Mutating a minibinder against a Vibrio N-acetyltransferase

The target is an N-acetyltransferase from Vibrio, possibly a single domain of it: MILETPRLLLRTWKPTDFDAFVQMNLTPEVMRFFPSTLTPMQSVESARRLSEELDKQGWGMWAVECKQTHQFVGMVGLQQRLAEDGILDTHFVEVVWRLQQAFWGQGLAPEAASAAITYAFAQLPFDTIYSLTALSNLPSQRVMQKIGMHNTEKDFQHPKLGADSPLSWHCLYKLTKSQWLSSRRS

The 67-residue starting binder, our first template, is: DRNEELFEVLFRIFVRMYKEKFEKLSPEQIEKVRKEFREKFLGYISSGGLNDEVLRSLFNFGNEFKP

Backbone model:
Amino acid sequence: MILETPRLLLRTWKPTDFDAFVQMNLTPEVMRFFPSTLTPMQSVESARRLSEELDKQGWGMWAVECKQTHQFVGMVGLQQRLAEDGILDTHFVEVVWRLQQAFWGQGLAPEAASAAITYAFAQLPFDTIYSLTALSNLPSQRVMQKIGMHNTEKDFQHPKLGADSPLSWHCLYKLTKSQWLSSRRS
Amino acid sequence: DRNEELFEVLFRIFVRMYKEKFEKLSPEQIEKVRKEFREKFLGYISSGGLNDEVLRSLFNFGNEFKP
């Protein structure tokens, strides 16, 4: 499935995206709110799995391409999370983004994430979409706010990070389909 | 060909992962490593495709070759 915005294509992955994704995930500034950068092996494994999942079910984590330059901008989409992950007591869908640093400050993450949310509420049986990040990740929280999500005020310690990690505490934002429909009223 | 494009990308990533080793190789030695990497890649594609275990085996080949 391909989603189109004024400046972006959210599309299936192609081999050349893997190299760009490897380089993006080696970039310390891009990964500063994660425990570490990813090795090239970890990135290729991730891209392969995300690409296979997207091809199989028609939605998921899209490769994002700039329409004007055909450059790989980053990864944006929807990720299913399991109750077994320890974040919520139920399965849920998270909207996720990670862009190459060269594409920051241009409103591209909100543009792409809004397209993914619109697809999810229009085409998929989800009533609520979530997003989560480290408390210190203010740039991503601003994106969450720009795309209409609301802070749940239910901060939590990420189950896969040590309690002493400076990244341990996370915020949780959500958007219900009702809220999304109300915001679209003309 | 998608498999050929994928091979080229994976080999480029592989070379970067082992940059210091590759800097010590002659052009002839590099071609030998490329050929071996290609044989492994094609073997995995023909036997069921690429999964995480296969990718790890393919990239860990870099620990096996010597300058």

All structures and binding effects here are computed predictions, not experimental measurements.

In the binder's first helix, V9 rests against target P15 and T16. What does V9T do?

Result: The mutation is predicted to be very helpful, and this mutant becomes the template. T9 touches target P15 and D19, while binder I13 and R16 gain contacts with target F18 and Q23, respectively. Threonine keeps valine's branched shape but adds a hydroxyl, which may suit the charged surroundings of D19.

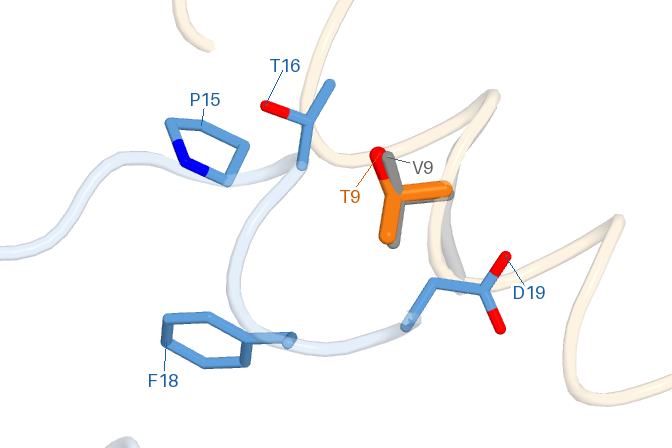
V9T beside target P15, T16, F18 and D19, with the old side chain gray, the new one orange and target residues blue. Each close-up shows one of several predicted models, with close polar atoms joined by dashes; a bond that most other predictions lack is treated as absent in the text.

Further along that helix, R16 forms a salt bridge with target D19 and leans on Q23. How does R16H fare?

Result: It is predicted to be very harmful, and no reliable binding pose emerges. Histidine is shorter and mostly uncharged, so it probably cannot maintain the bridge.

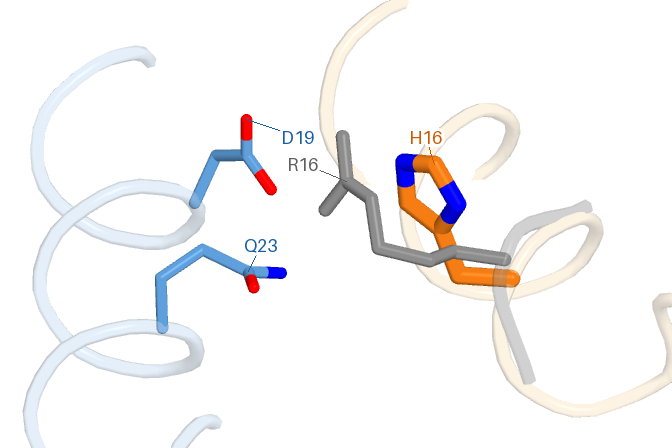
R16H with target D19 and Q23.

Binder E5, also in the first helix, touches target P15 and T16. What if E5Q is paired with R16N, at the bridge to target D19?

Result: The pair is predicted to be harmful. Q5 keeps only the P15 contact, and N16 has no lasting partner. The lost bridge is a plausible cause, though the two effects are not separated.

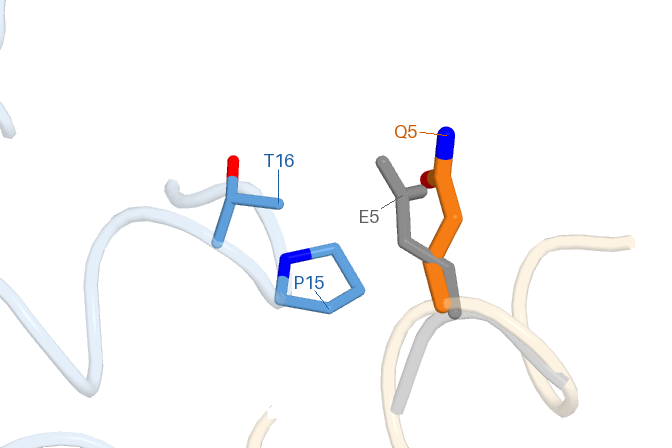
E5Q with target P15 and T16.

In the binder's fourth helix, F59 lies against target M41 and V44. What follows from F59W?

Result: The larger ring is predicted to be harmful. W59 touches the same residues, but binder I13 loses target F18. Extra bulk may shift how the binder sits.

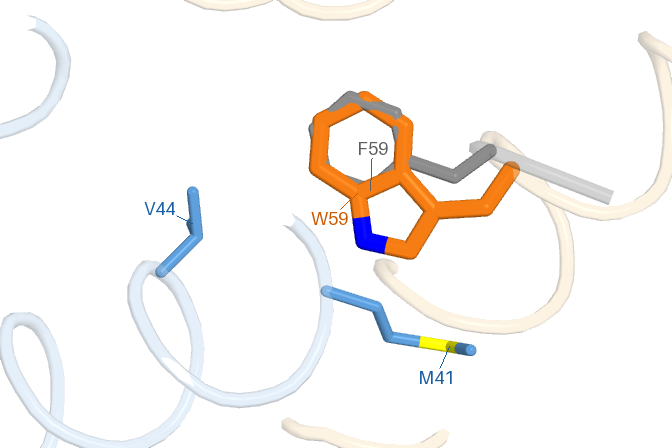
F59W beside target M41 and V44.

Binder R2 touches target P15. In the fourth helix, D52 bridges to target R48 and R49, L55 meets target V44, E45 and R48, and R56 touches target M41 and bridges to E45. What do R2L, D52N, L55D and R56I do together?

Result: The set is predicted to be very harmful. The binder takes a different pose, with L2 against target F18 and R48 and the other three positions disengaged. Removing salt bridges while putting an acid near target E45 probably unseats the fourth helix.

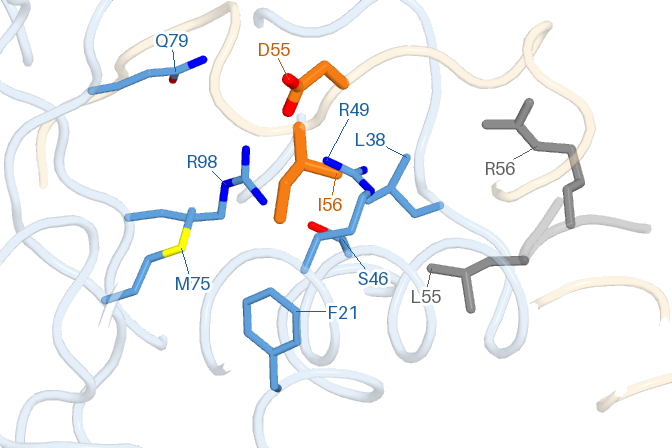
R56I and L55D, with the old binder laid onto the mutant's pose and target F21, L38, S46, R49, M75, Q79 and R98 drawn.

Along the binder's first helix, L6 touches target P15, R12 bridges to target D19 and M17 meets target P40. K35, in the third helix, has no regular partner. What about L6Q, R12D, M17Q and K35R?

Result: This combination is predicted to be very harmful and cannot be placed with confidence. Binder D12 may repel target D19, and the glutamines may weaken nonpolar packing, but no single mutation can be blamed.

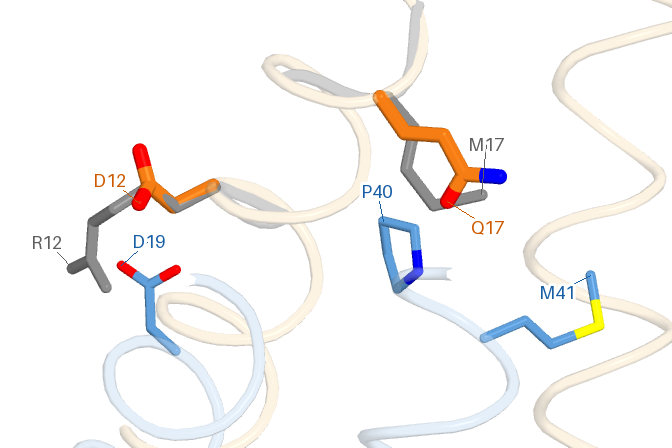
M17Q and R12D laid onto the template's pose, near target D19, P40 and M41.

Binder E5 touches target P15 and T16, and loop residue L50 grazes target R48. Binder R56 and F59 share target M41, and also engage E45 and V44, respectively. How does a mutant with E5Q, L50R, R56Q and F59E compare?

Result: These mutations are predicted to be very harmful, leaving the pose uncertain. Likely contributors are the lost charge pairing with target E45 and an acid facing a hydrophobic patch.

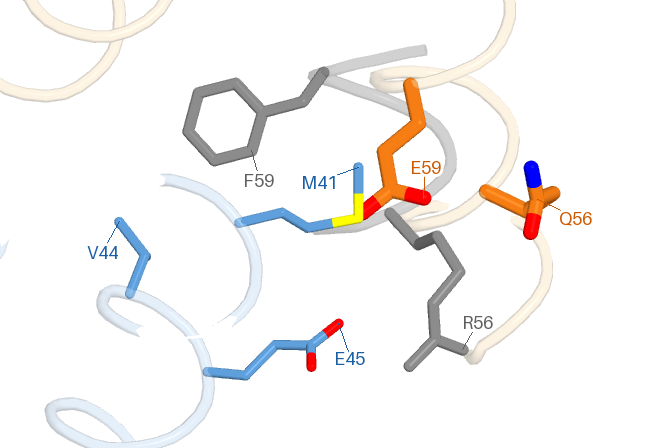
F59E and R56Q laid onto the template's pose, beside target M41, V44 and E45.

The template's R16 bridges to target D19 and touches Q23. What happens with R16I?

Result: Isoleucine is predicted to be harmful. It only brushes target D19, Q23, L26 and P40. Binder E5 also loses target P15 and T16, and binder L55 loses target E45. Together with the histidine and asparagine mutants, this suggests that arginine's reach and charge matter here.

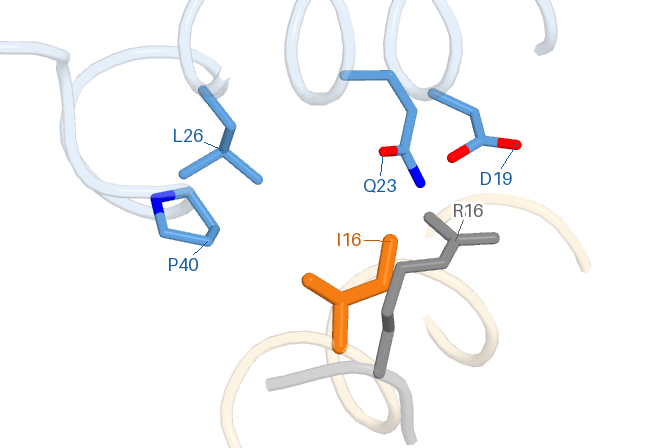
R16I among target D19, Q23, L26 and P40.

Binder F59 covers target M41 and V44. What is the effect of F59V?

Result: Valine is predicted to be very harmful, with no dependable pose. It is probably too short to cover the patch. Since tryptophan also falls behind phenylalanine, size seems to count alongside hydrophobicity.

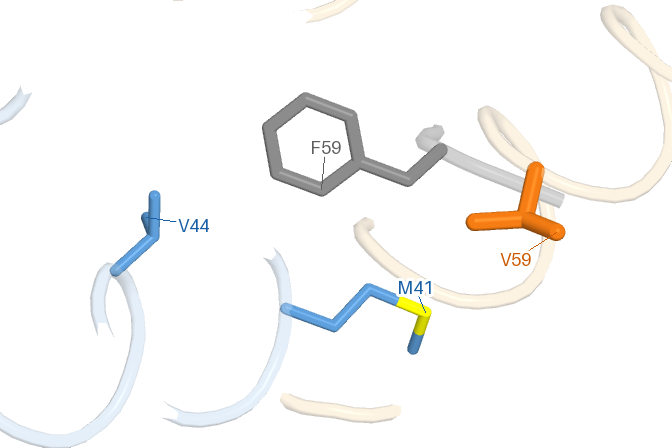
F59V with target M41 and V44.

Binder T9 sits against target P15 and D19. How does T9N do?

Result: The swap is predicted to be very harmful, and the binder finds no convincing placement. Polarity alone seems insufficient, perhaps because asparagine lacks threonine's methyl group and compact branching.

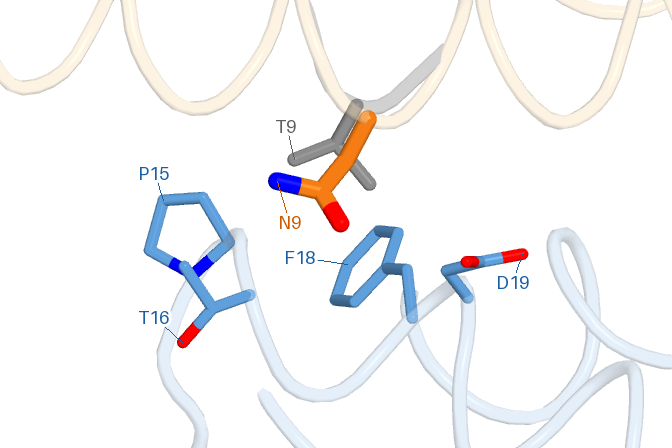
T9N near target P15, T16, F18 and D19.

Binder L50 just reaches target R48 from its loop, while L58 in the fourth helix makes no consistent target contact. What comes of L50K with L58I?

Result: The pair is predicted to be helpful, and both enter the template. K50 forms a salt bridge with target E52, despite the like charge of target K56 nearby, and I58 stays uninvolved. Binder L10 gains target V44, while binder L55 loses target R48. The new bridge is the likeliest explanation, although L58I may contribute.

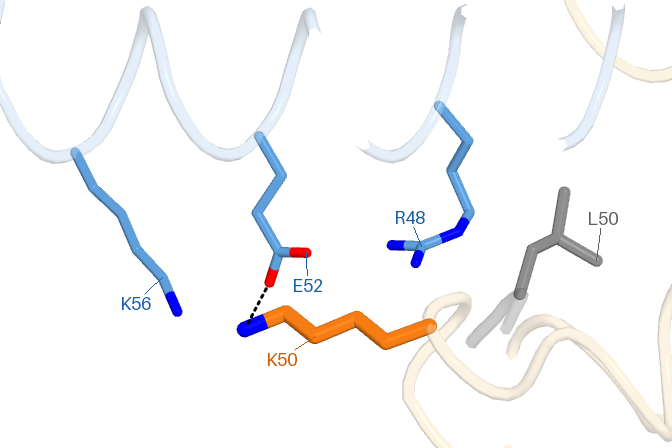
L50K with target R48, E52 and K56.

In the binder's first helix, T9 touches target P15 and D19, L10 meets target V44 and I13 meets target D19. Y44, in the third helix, skims target R48. What if T9E, L10I, I13F and Y44D are combined?

Result: Together they are predicted to be very harmful, and no trustworthy pose remains. E9 may repel target D19 and F13 may crowd the interface, but their shares are unknown.

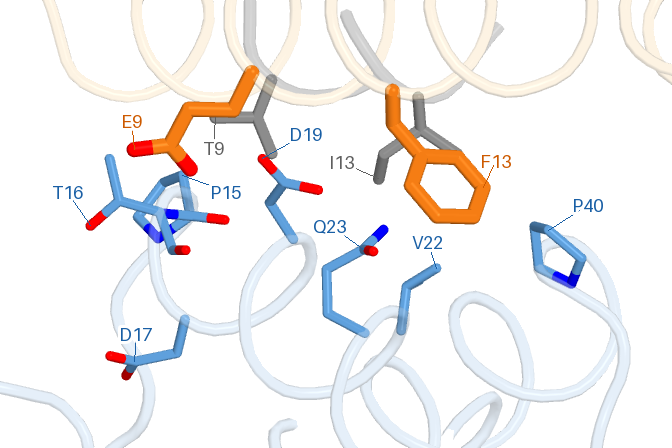
I13F and T9E laid onto the template's pose, with target P15, T16, D17, D19, V22, Q23 and P40.

Binder V15, in the first helix, has no stable target contact, and binder K50 bridges to target E52 near K56. What do V15A and K50L do?

Result: The double mutation is predicted to be harmful. A15 stays out of contact, and L50 only grazes target R48 and E52. Because binder I58 is still present, this supports a role for the lysine's bridge, though V15A could carry its own cost.

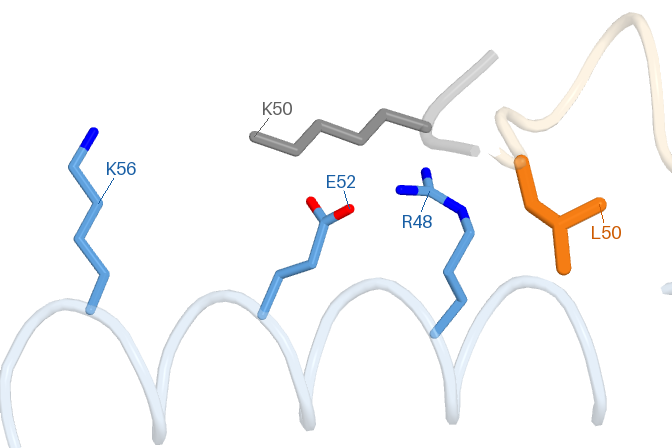
K50L beside target R48, E52 and K56.

Binder T9 contacts target P15 and D19, while binder R56 lies along target M41 and bridges to E45. How about T9D with R56F?

Result: This pairing is predicted to be very harmful, with the pose unresolved. It sets an acid beside target D19 and takes a positive partner from target E45, and either could be responsible.

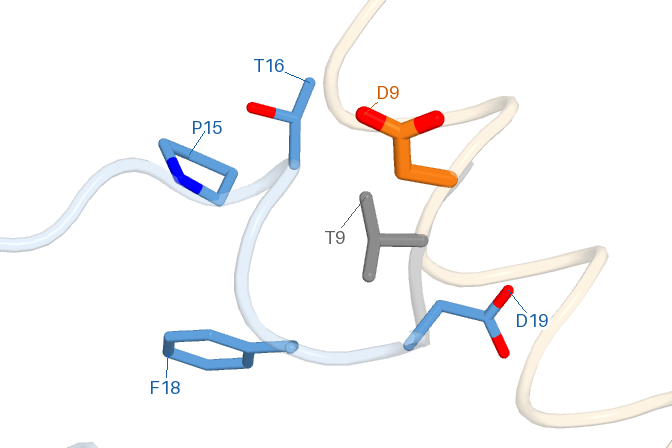
T9D with target P15, T16, F18 and D19.

L25 sits in a binder loop without a regular target partner. Does L25A matter?

Result: It is predicted to be harmless, leaving things about the same, and the template keeps leucine. A25 is also away from the target, which probably explains the indifference.

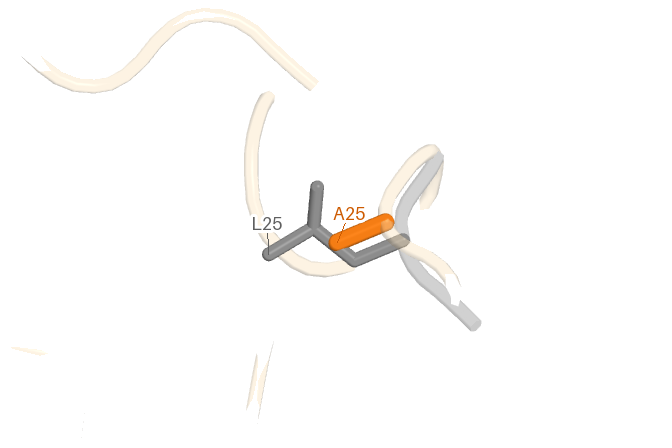
L25A, with no target residue near enough to draw.

Binder R12 bridges to target D19, whereas L25, K40 in the third helix and V54 in the fourth have no lasting target contacts. What do R12K, L25A, K40R and V54L bring?

Result: The set is predicted to be helpful, and all four join the template. K12 keeps the bridge and also nestles against target D19. The other three remain out of contact, and binder D52 stops packing against target E45. Lysine may fit better, but the contacts do not settle the cause, and only L25A has been tested alone.

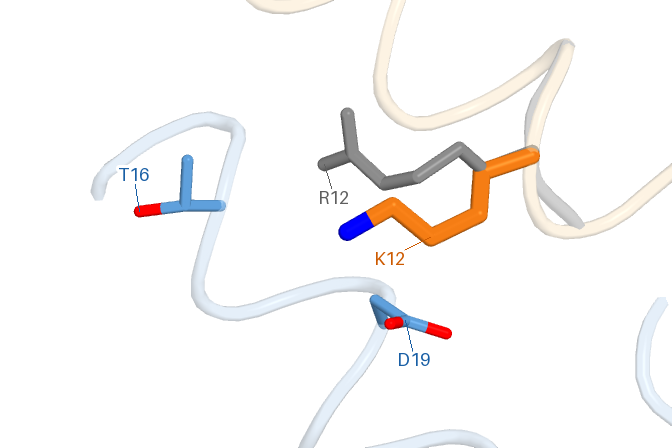
R12K near target T16 and D19.

Binder M17 rests on target P40, and binder L55 on target V44 and E45. What happens with M17E and L55A?

Result: The two are predicted to be very harmful. The pose changes, leaving E17 without a steady partner and A55 against target M41. Losing a sizeable hydrophobic side chain from each contacting helix probably lets the binder slip.

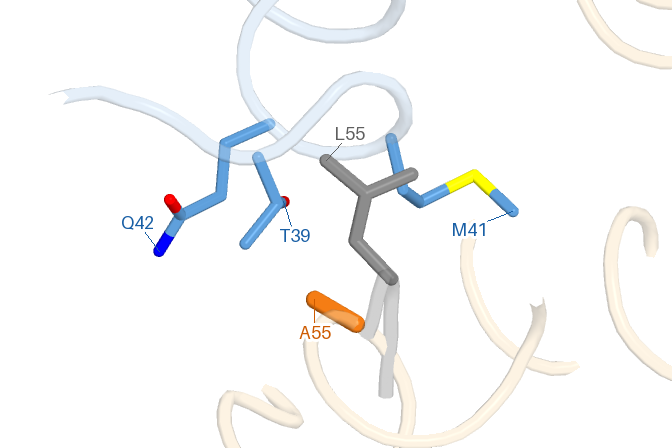
L55A, with the old binder laid onto the mutant's pose and target T39, M41 and Q42 drawn.

The best design carries V9T, R12K, L25A, K40R, L50K, V54L and L58I. It has a confidently modelled interface and is predicted to be far better than the start: DRNEELFETLFKIFVRMYKEKFEKASPEQIEKVRKEFRERFLGYISSGGKNDELLRSIFNFGNEFKP

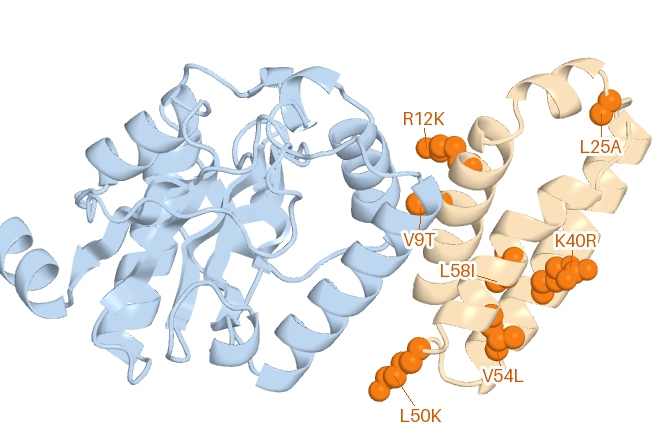
The whole final complex, with the target pale blue, the binder pale orange and side chains that differ from the start as orange spheres.

Against this target, the predictions favor a binder that grips with its first and fourth helices. On the first, they favor threonine at position 9, against target P15 and D19, which is the only gain traced to a single mutation. They also favor positive side chains at 12 and 16 around target D19, with arginine at 16. Nonpolar binder residues L6, L10, I13 and M17 cover target P15, V44, V22 and P40, respectively, though none is tested alone.

On the fourth helix, the favored design places leucine at 55 and phenylalanine at 59 against target V44. Complementary charges surround them: binder D52 pairs with target R48 and R49, binder R56 with target E45, and K50 in the binder's adjoining loop with target E52.

The predictions argue against asparagine at binder position 9, histidine or isoleucine at 16, and valine or tryptophan at 59. Less directly, since the evidence comes from combined mutations, they also disfavor acids at 9, 12, 17, 55 and 59, and removing the charges at 50, 52 and 56.